# Shaping a nanobody around a DUF1491 surface

A phenylalanine sits on a loop of the target, a DUF1491 family protein from Hyphomicrobiales, with a helix on one side and strands bearing glutamates on the other. This was the site for a 126-residue nanobody. All structures here were predicted, and every shift in binding was a computer's estimate, with nothing measured.

Target: MRLKSSIFVSALIRKLGNEGAFCCVLNKGAEEAGAIFVCHNKSRDNNDFYGPVSQSLLPEHHQHDRYFELLNTAQSDAEISQCIEKQKRFDPDIWVVEIETSASLTDINIISHEE

Starting nanobody: EVQLLESGGGLVQAGDSLRLSCAASGRTSSIYAMGWFRQAPGKEREFVAAIQWDDDDTYYADSVKGRFTISRDNAKNTVYLQMNSLKPEDTAIYYCAARASGPGSSGRRRGGKTYWGQGTQVTVSS

Predicted starting complex, target first:
């Protein structure tokens, strides 16, 4: 069983906070099943944007985990705002979590598609 | 820019309570979250609690949940950390932090910048 979206986000904020990152919710989504997007603010005007990977696309033994994929990289602060607004127009009930750190994101599972 | 000033730290005995305050000044209308971190000697800074500005949602580290309460006074741009049932393990410098739109932003929404206070010492003796 997959964690409720609100619980996943809360756990992420606590876990990353214990590593020194101050994570914030930029858009509060549906508590149980709202899609979760991540804005990784690596430095001023350097943002990566991640979205959820469908459970049906995951290996069978990983279907209960949440996985993310890179949607946009090297976005300016203005561009990342546009990425977020585009997703909100599709679904206003999404979660958007902001993570400010120069470190790699090791606390979320990221699937790398071929480049 | 945002400036943060902590107060309320001190020396107490295990089991006592303290209340920390953090007053924000400057571009306070740009703040969208505030929180507390702490750093004990020889350890990395760690998360304690946070509060979101738009809905007052709160988040706590597991080590303080049930004992600490974060709150705010929007009229004063001030956040508080009520610390109950203090333990020697809570001894640390406590830092206030705020997430706010950074200076020099265009007129568009952008990711925030973290502002830090100078810290206030809390010492809990056994």
């Amino acid at each position: 069983m997959r964690l409720k979206s609100s619980i996943f986000v809360s756990a992420l904020i606590r876990k990353l906070g214990n590593e020194g990152a101050f994570c914030c919710v930029l858009n509060k989504g549906a508590e149980e099943a709202g899609a979760i997007f991540v804005c990784h603010n690596k430095s001023r005007d350097n943002n990566d944007f991640y979205g959820p990977v469908s459970q049906s696309l995951l290996p069978e033994h990983h279907q209960h985990d949440r996985y993310f994929e890179l949607l946009n990289t090297a976005q300016s602060d203005a561009e990342i705002s546009q990425c977020i607004e585009k997703q909100k127009r599709f679904d206003p009930d999404i979660w958007v979590v902001e993570i400010e750190t120069s470190a790699s994101l090791t606390d979320i599972n990221i699937i790398s598609h071929e480049e | 820019e945002v400036q943060l000033l902590e107060s309320g730290g001190g020396l107490v005995q295990a089991g006592d309570s303290l209340r920390l305050s953090c007053a924000a000044s400057g571009r306070t209308s740009s703040i969208y979250a505030m929180g507390w971190f702490r750093q004990a000697p020889g350890k990395e800074r760690e998360f304690v609690a946070a509060i979101q500005w738009d809905d007052d949602d709160t988040y706590y580290a597991d080590s303080v949940k049930g004992r600490f309460t974060i709150s705010r006074d929007n009229a004063k741009n001030t956040v508080y950390l009520q610390m109950n049932s203090l333990k020697p393990e809570d001894t640390a410098i406590y830092y206030c932090a705020a997430r706010a739109s950074g200076p020099g932003s265009s007129g568009r929404r952008r990711g925030g910048k973290t502002y830090w206070g100078q810290g206030t010492q809390v010492t809990v003796s056994s």

Numbering is sequential along each chain, not by an antibody scheme. At the start, the target's Phe22 was surrounded by the binder's Phe37, Ala50, Ala97, Arg99 and Thr114. In each round, a script changed the template, meaning the best design so far. All changes were to the binder.

## Round 1: R110K

Arg110, in CDR3, only brushed the target's Asp77 and Ser81. Binding-wise, the R110K variant was predicted to be essentially unchanged, so the template stayed. Lysine rested against Asp77, and probably offered nothing new because it kept the same charge.

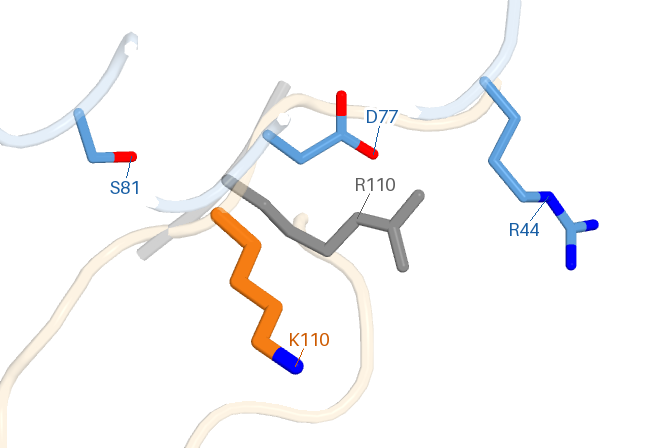
R110K near Arg44, Asp77 and Ser81, with the old side chain gray, the new one orange and target residues blue. Dashes in these pictures mark polar contacts in a single prediction; the text goes by what most predictions agree on, which may be fewer bonds.

## Round 2: Q52Y and G112F

Gln52, in CDR2, lay against the target's Val25 and hydrogen-bonded to its backbone, while Gly112, in CDR3, grazed Asn41, Glu98 and Glu100. Predicted binding strength shrank sharply, and the variant was dropped. It could not be placed reliably on the target. Either rigid ring may have been hard to accommodate.

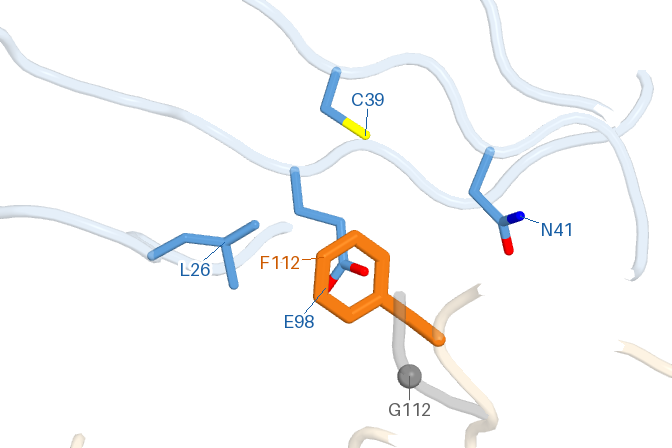
G112F laid onto the earlier pose, near the target's Leu26, Cys39, Asn41 and Glu98.

## Round 3: A97M and S105W

Within CDR3, Ala97 sat against the target's Phe22, and Ser105 had no consistent partner. The variant was modelled as a far looser binder and discarded. No dependable complex emerged. Methionine may have crowded Phe22, though the bulky tryptophan could also have been responsible.

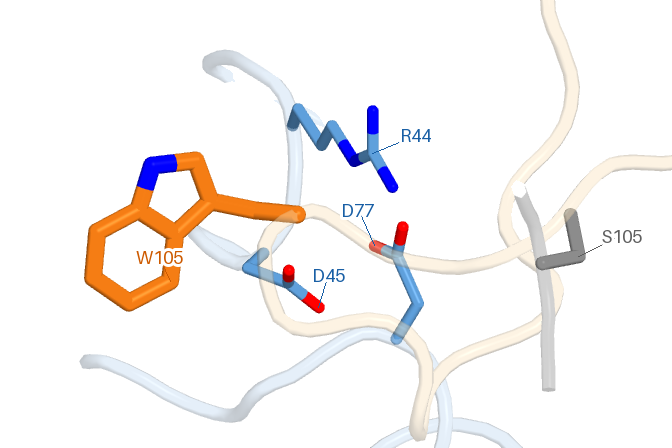
S105W laid onto the earlier pose, near the target's Arg44, Asp45 and Asp77.

## Round 4: Q52M and S105T

Gln52 still held its hydrogen bond to the target's Val25 backbone, and Ser105 remained unengaged. Predicted binding improved, making this the new template.

Met52 gave up the hydrogen bond but lay across both Cys24 and Val25, while Thr105 just reached Asp77. A flexible, nonpolar chain plausibly suited that strand, where tyrosine would be stiffer and wider, but neither change was tested alone.

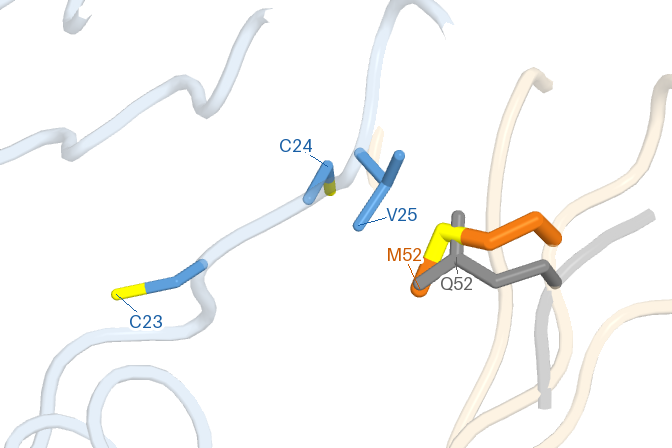
Q52M beside the target's Cys23, Cys24 and Val25.

## Round 5: R108D and G111S

Both CDR3 residues were peripheral: Arg108 skimmed the target's Ser81, and Gly111 skimmed Asn41, Asn47, Asp77 and Glu98. Computed binding strength held about level, and the template was retained. Asp108 found no lasting partner, and Ser111 scarcely met Glu100. Even a charge reversal was tolerated, presumably because so little had been touching.

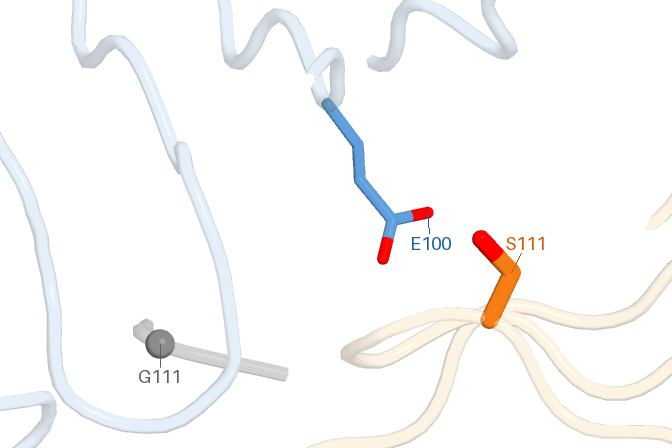
G111S near the target's Glu100, with the old binder laid onto the new pose.

## Round 6: D55G and R110K

Asp55, in CDR2, lightly touched the target's Lys28. In this template, Arg110 lay against Leu26, Ile80 and Ile84. The variant was expected to bind about as tightly as before and was not adopted. Gly55 had no stable contact, and Lys110 only grazed Ser81 and Glu98, suggesting that the arginine's packing had been worth little.

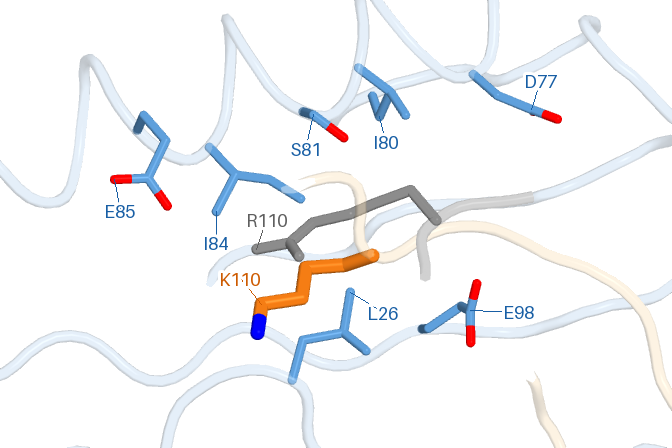
R110K among target residues including Leu26, Ile80, Ser81, Ile84 and Glu98.

## Round 7: Y59L

Tyr59, in CDR2, bridged Ser10 and Ile13 on the target's helix and Val25 on its strand. Binding-wise, the variant was predicted to be badly impaired, and it was set aside.

Leucine touched Ser10, Ile13 and Arg14 but missed Val25. The binder's Phe37 picked up Ala21, yet Ala33 lost Cys24, Phe47 lost Ile13, and Met52 lost Val25. Tyrosine's long, flat side chain probably spanned helix and strand in a way that kept its neighbors seated.

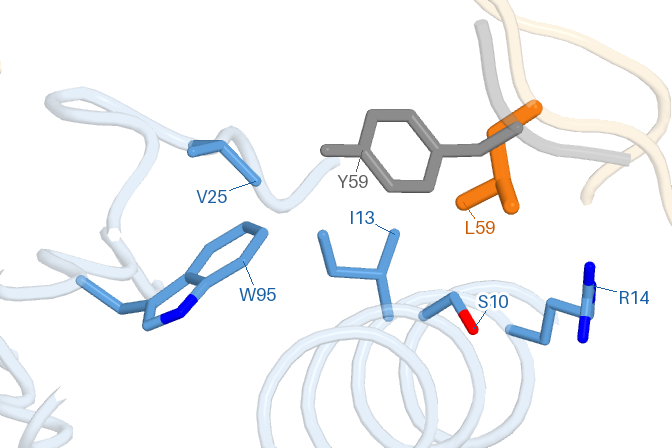
Y59L with the target's Ser10, Ile13, Arg14, Val25 and Trp95.

## Round 8: Y59F and R99N

Tyr59 spanned the same helix and strand. Arg99, in CDR3, lay along the target's Phe22 and Cys24 and formed salt bridges with Glu98 and Glu100. Modelled binding strength fell steeply, so the template stood.

No trustworthy pose was found. Asparagine lacks arginine's reach and charge, making it the likelier cause, though the loss of tyrosine's hydroxyl may also have mattered.

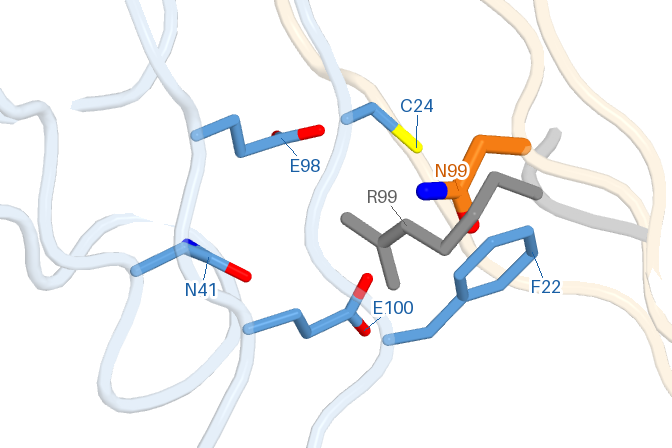
R99N near the target's Phe22, Cys24, Asn41, Glu98 and Glu100.

## Round 9: T114H

Thr114, in CDR3, touched the target's Phe22 and hydrogen-bonded to Glu100. With histidine there, the nanobody was predicted to bind far more loosely, and the change was rejected. Its placement on the target became uncertain. The larger ring probably could not reproduce threonine's compact pairing of a methyl group and a hydroxyl.

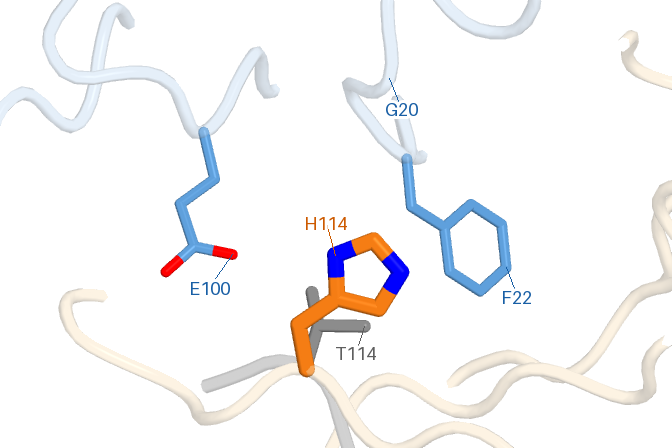
T114H near the target's Gly20, Phe22 and Glu100.

## Round 10: R99V and R110I

Arg99 linked the target's Phe22 and Cys24 to its glutamates, while Arg110 rested on Leu26, Ile80 and Ile84. Predicted binding was severely impaired, and neither change was kept. There was no credible pose to inspect. Position 110 had tolerated losing its packing in round 6, so suspicion fell on Val99, although this variant removed the charge at both positions.

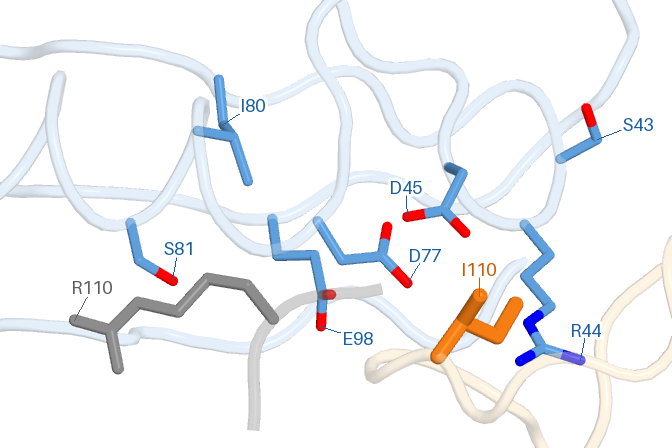
R110I laid onto the earlier pose, near target residues including Arg44, Asp45, Asp77 and Ile80.

## Round 11: A33K and M34W

In CDR1, Ala33 nestled against the target's Phe22 and Cys24, and Met34 hardly touched Phe22. Computed binding strength dropped a long way, leaving the template in place. The complex could not be modelled with confidence. Lysine may have been too long and polar for that spot, or tryptophan may have disturbed the nanobody's core, where this position usually points.

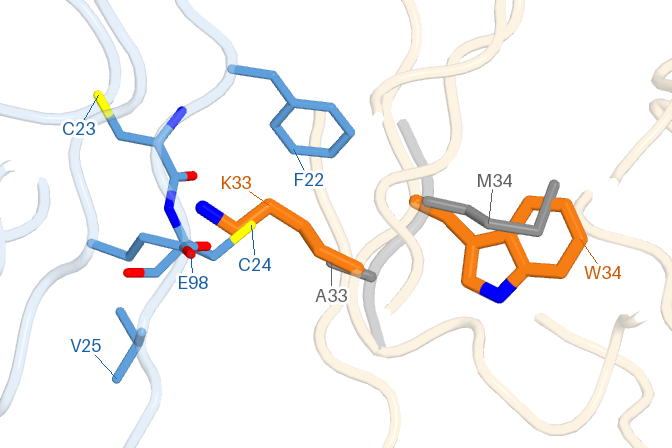
A33K and M34W laid onto the earlier pose, near the target's Phe22, Cys24, Val25 and Glu98.

## Round 12: G112R

Gly112 hovered near the target's Asn41, Glu98 and Glu100, with no side chain to engage them. The variant was predicted to be a tighter binder and became the template.

Arg112 formed salt bridges with Asp77 and Glu98, a hydrogen bond to Asn47, and a backbone hydrogen bond with Asp77. The binder's Phe37 also gained Ala21. This single change earned the credit, most likely by putting a long, positive side chain between acidic groups.

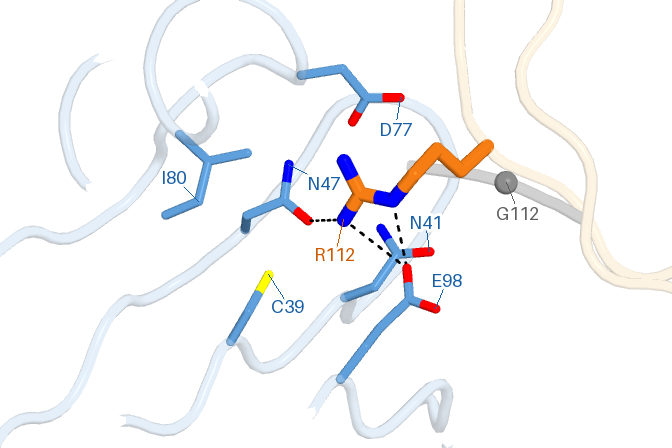
G112R with target residues including Asn41, Asn47, Asp77 and Glu98.

## Round 13: G111P and R112L

Gly111 now skirted the target's Arg44, Asp45 and Asp77, and Arg112 bridged Asp77 and Glu98. Binding-wise, the variant was predicted to be much worse, so Gly111 and Arg112 stayed.

The pose shifted. Pro111 met Asp77, and Leu112 touched Cys24 and Glu98, but the binder's Tyr32 lost its hydrogen bond and packing with Glu98, and Ala33 lost Cys24. Leucine could not replace the salt bridges, and proline may have constrained the loop.

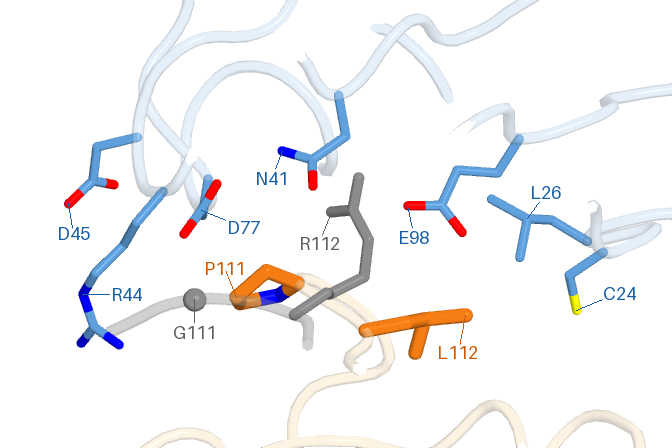
R112L and G111P with target residues including Cys24, Arg44, Asp77 and Glu98.

## Round 14: R99S and R110Y

Arg99 still lay on the target's Phe22, Cys24 and Glu100, with a salt bridge to Glu98 and now a hydrogen bond to Asn41. Arg110 only brushed Arg44 and Asp45. Predicted binding strength plunged, and the variant was abandoned.

As with asparagine and valine at position 99, no convincing pose appeared. The pattern suggested a need for arginine, though each replacement came with a second change.

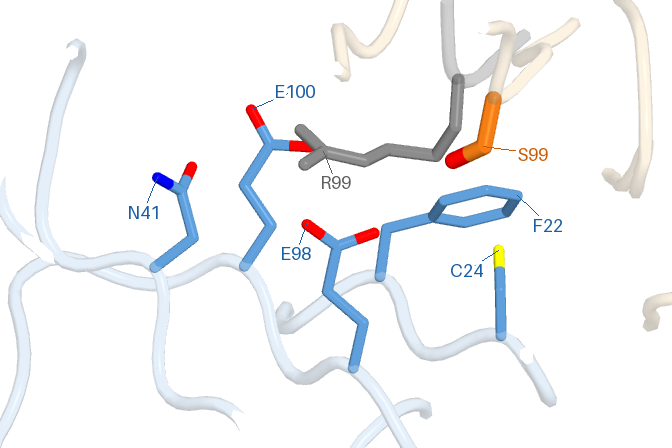
R99S near the target's Phe22, Cys24, Asn41, Glu98 and Glu100.

## Round 15: M34I and D55E

Met34 was in faint contact with the target's Phe22, as was Asp55 with Lys28. The variant was modelled as a tighter binder and took over as the template.

Ile34 remained marginal, while Glu55 settled against Lys28, perhaps thanks to its extra length. The binder's Asp54 gained packing on Leu26 and Asn27. Phe47 traded its backbone hydrogen bond with Gly17 for one with Asn18, and Phe37 lost Ala21. The improvement could not be assigned to either change alone.

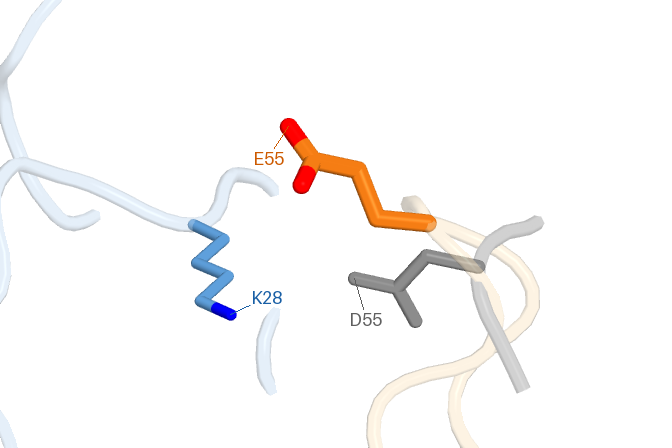
D55E beside the target's Lys28.

## The final design

The best design carried M34I, Q52M, D55E, S105T and G112R. It was predicted to bind far better than the starting nanobody, with a confidently modelled interface.

Final nanobody: EVQLLESGGGLVQAGDSLRLSCAASGRTSSIYAIGWFRQAPGKEREFVAAIMWDEDDTYYADSVKGRFTISRDNAKNTVYLQMNSLKPEDTAIYYCAARASGPGTSGRRRGRKTYWGQGTQVTVSS

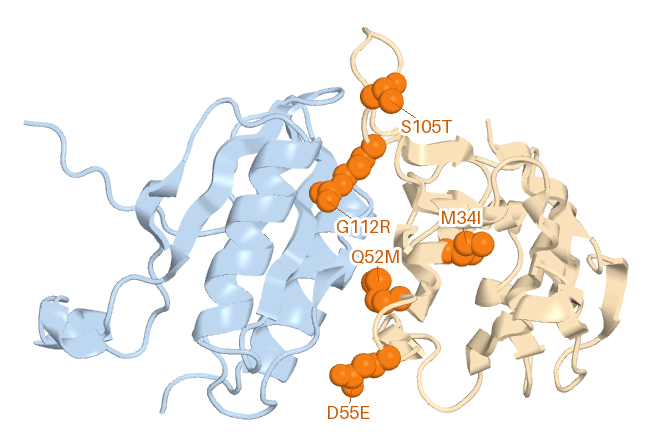
The final complex, with the target pale blue, the binder pale orange and side chains that differ from the start as orange spheres.

## What this target wants

Around the target's Phe22 and Cys24, the predictions favor a close fit: small binder residues at 33, 50 and 97, Phe37 alongside, and Thr114 kept. Every variant that enlarged position 33, 97 or 114 fared much worse, though only 114 was tested alone.

Along the helix and strand, they favor aromatic coverage from Phe47 and Tyr59, with flexible, nonpolar Met52 over Cys24 and Val25. Leucine at 59 is a change to avoid.

They also favor complementary charge. Arg99 and Arg112 meet the acidic patch around the target's Glu98, which Tyr32 also hydrogen-bonds, so short or greasy replacements for those arginines look risky. Acidic residues at 54, 55 and 57 gather near the target's Lys28, and Asp62 pairs with Arg14. The binder's positions 108 and 110 appear more forgiving, at least of the charged substitutions tried.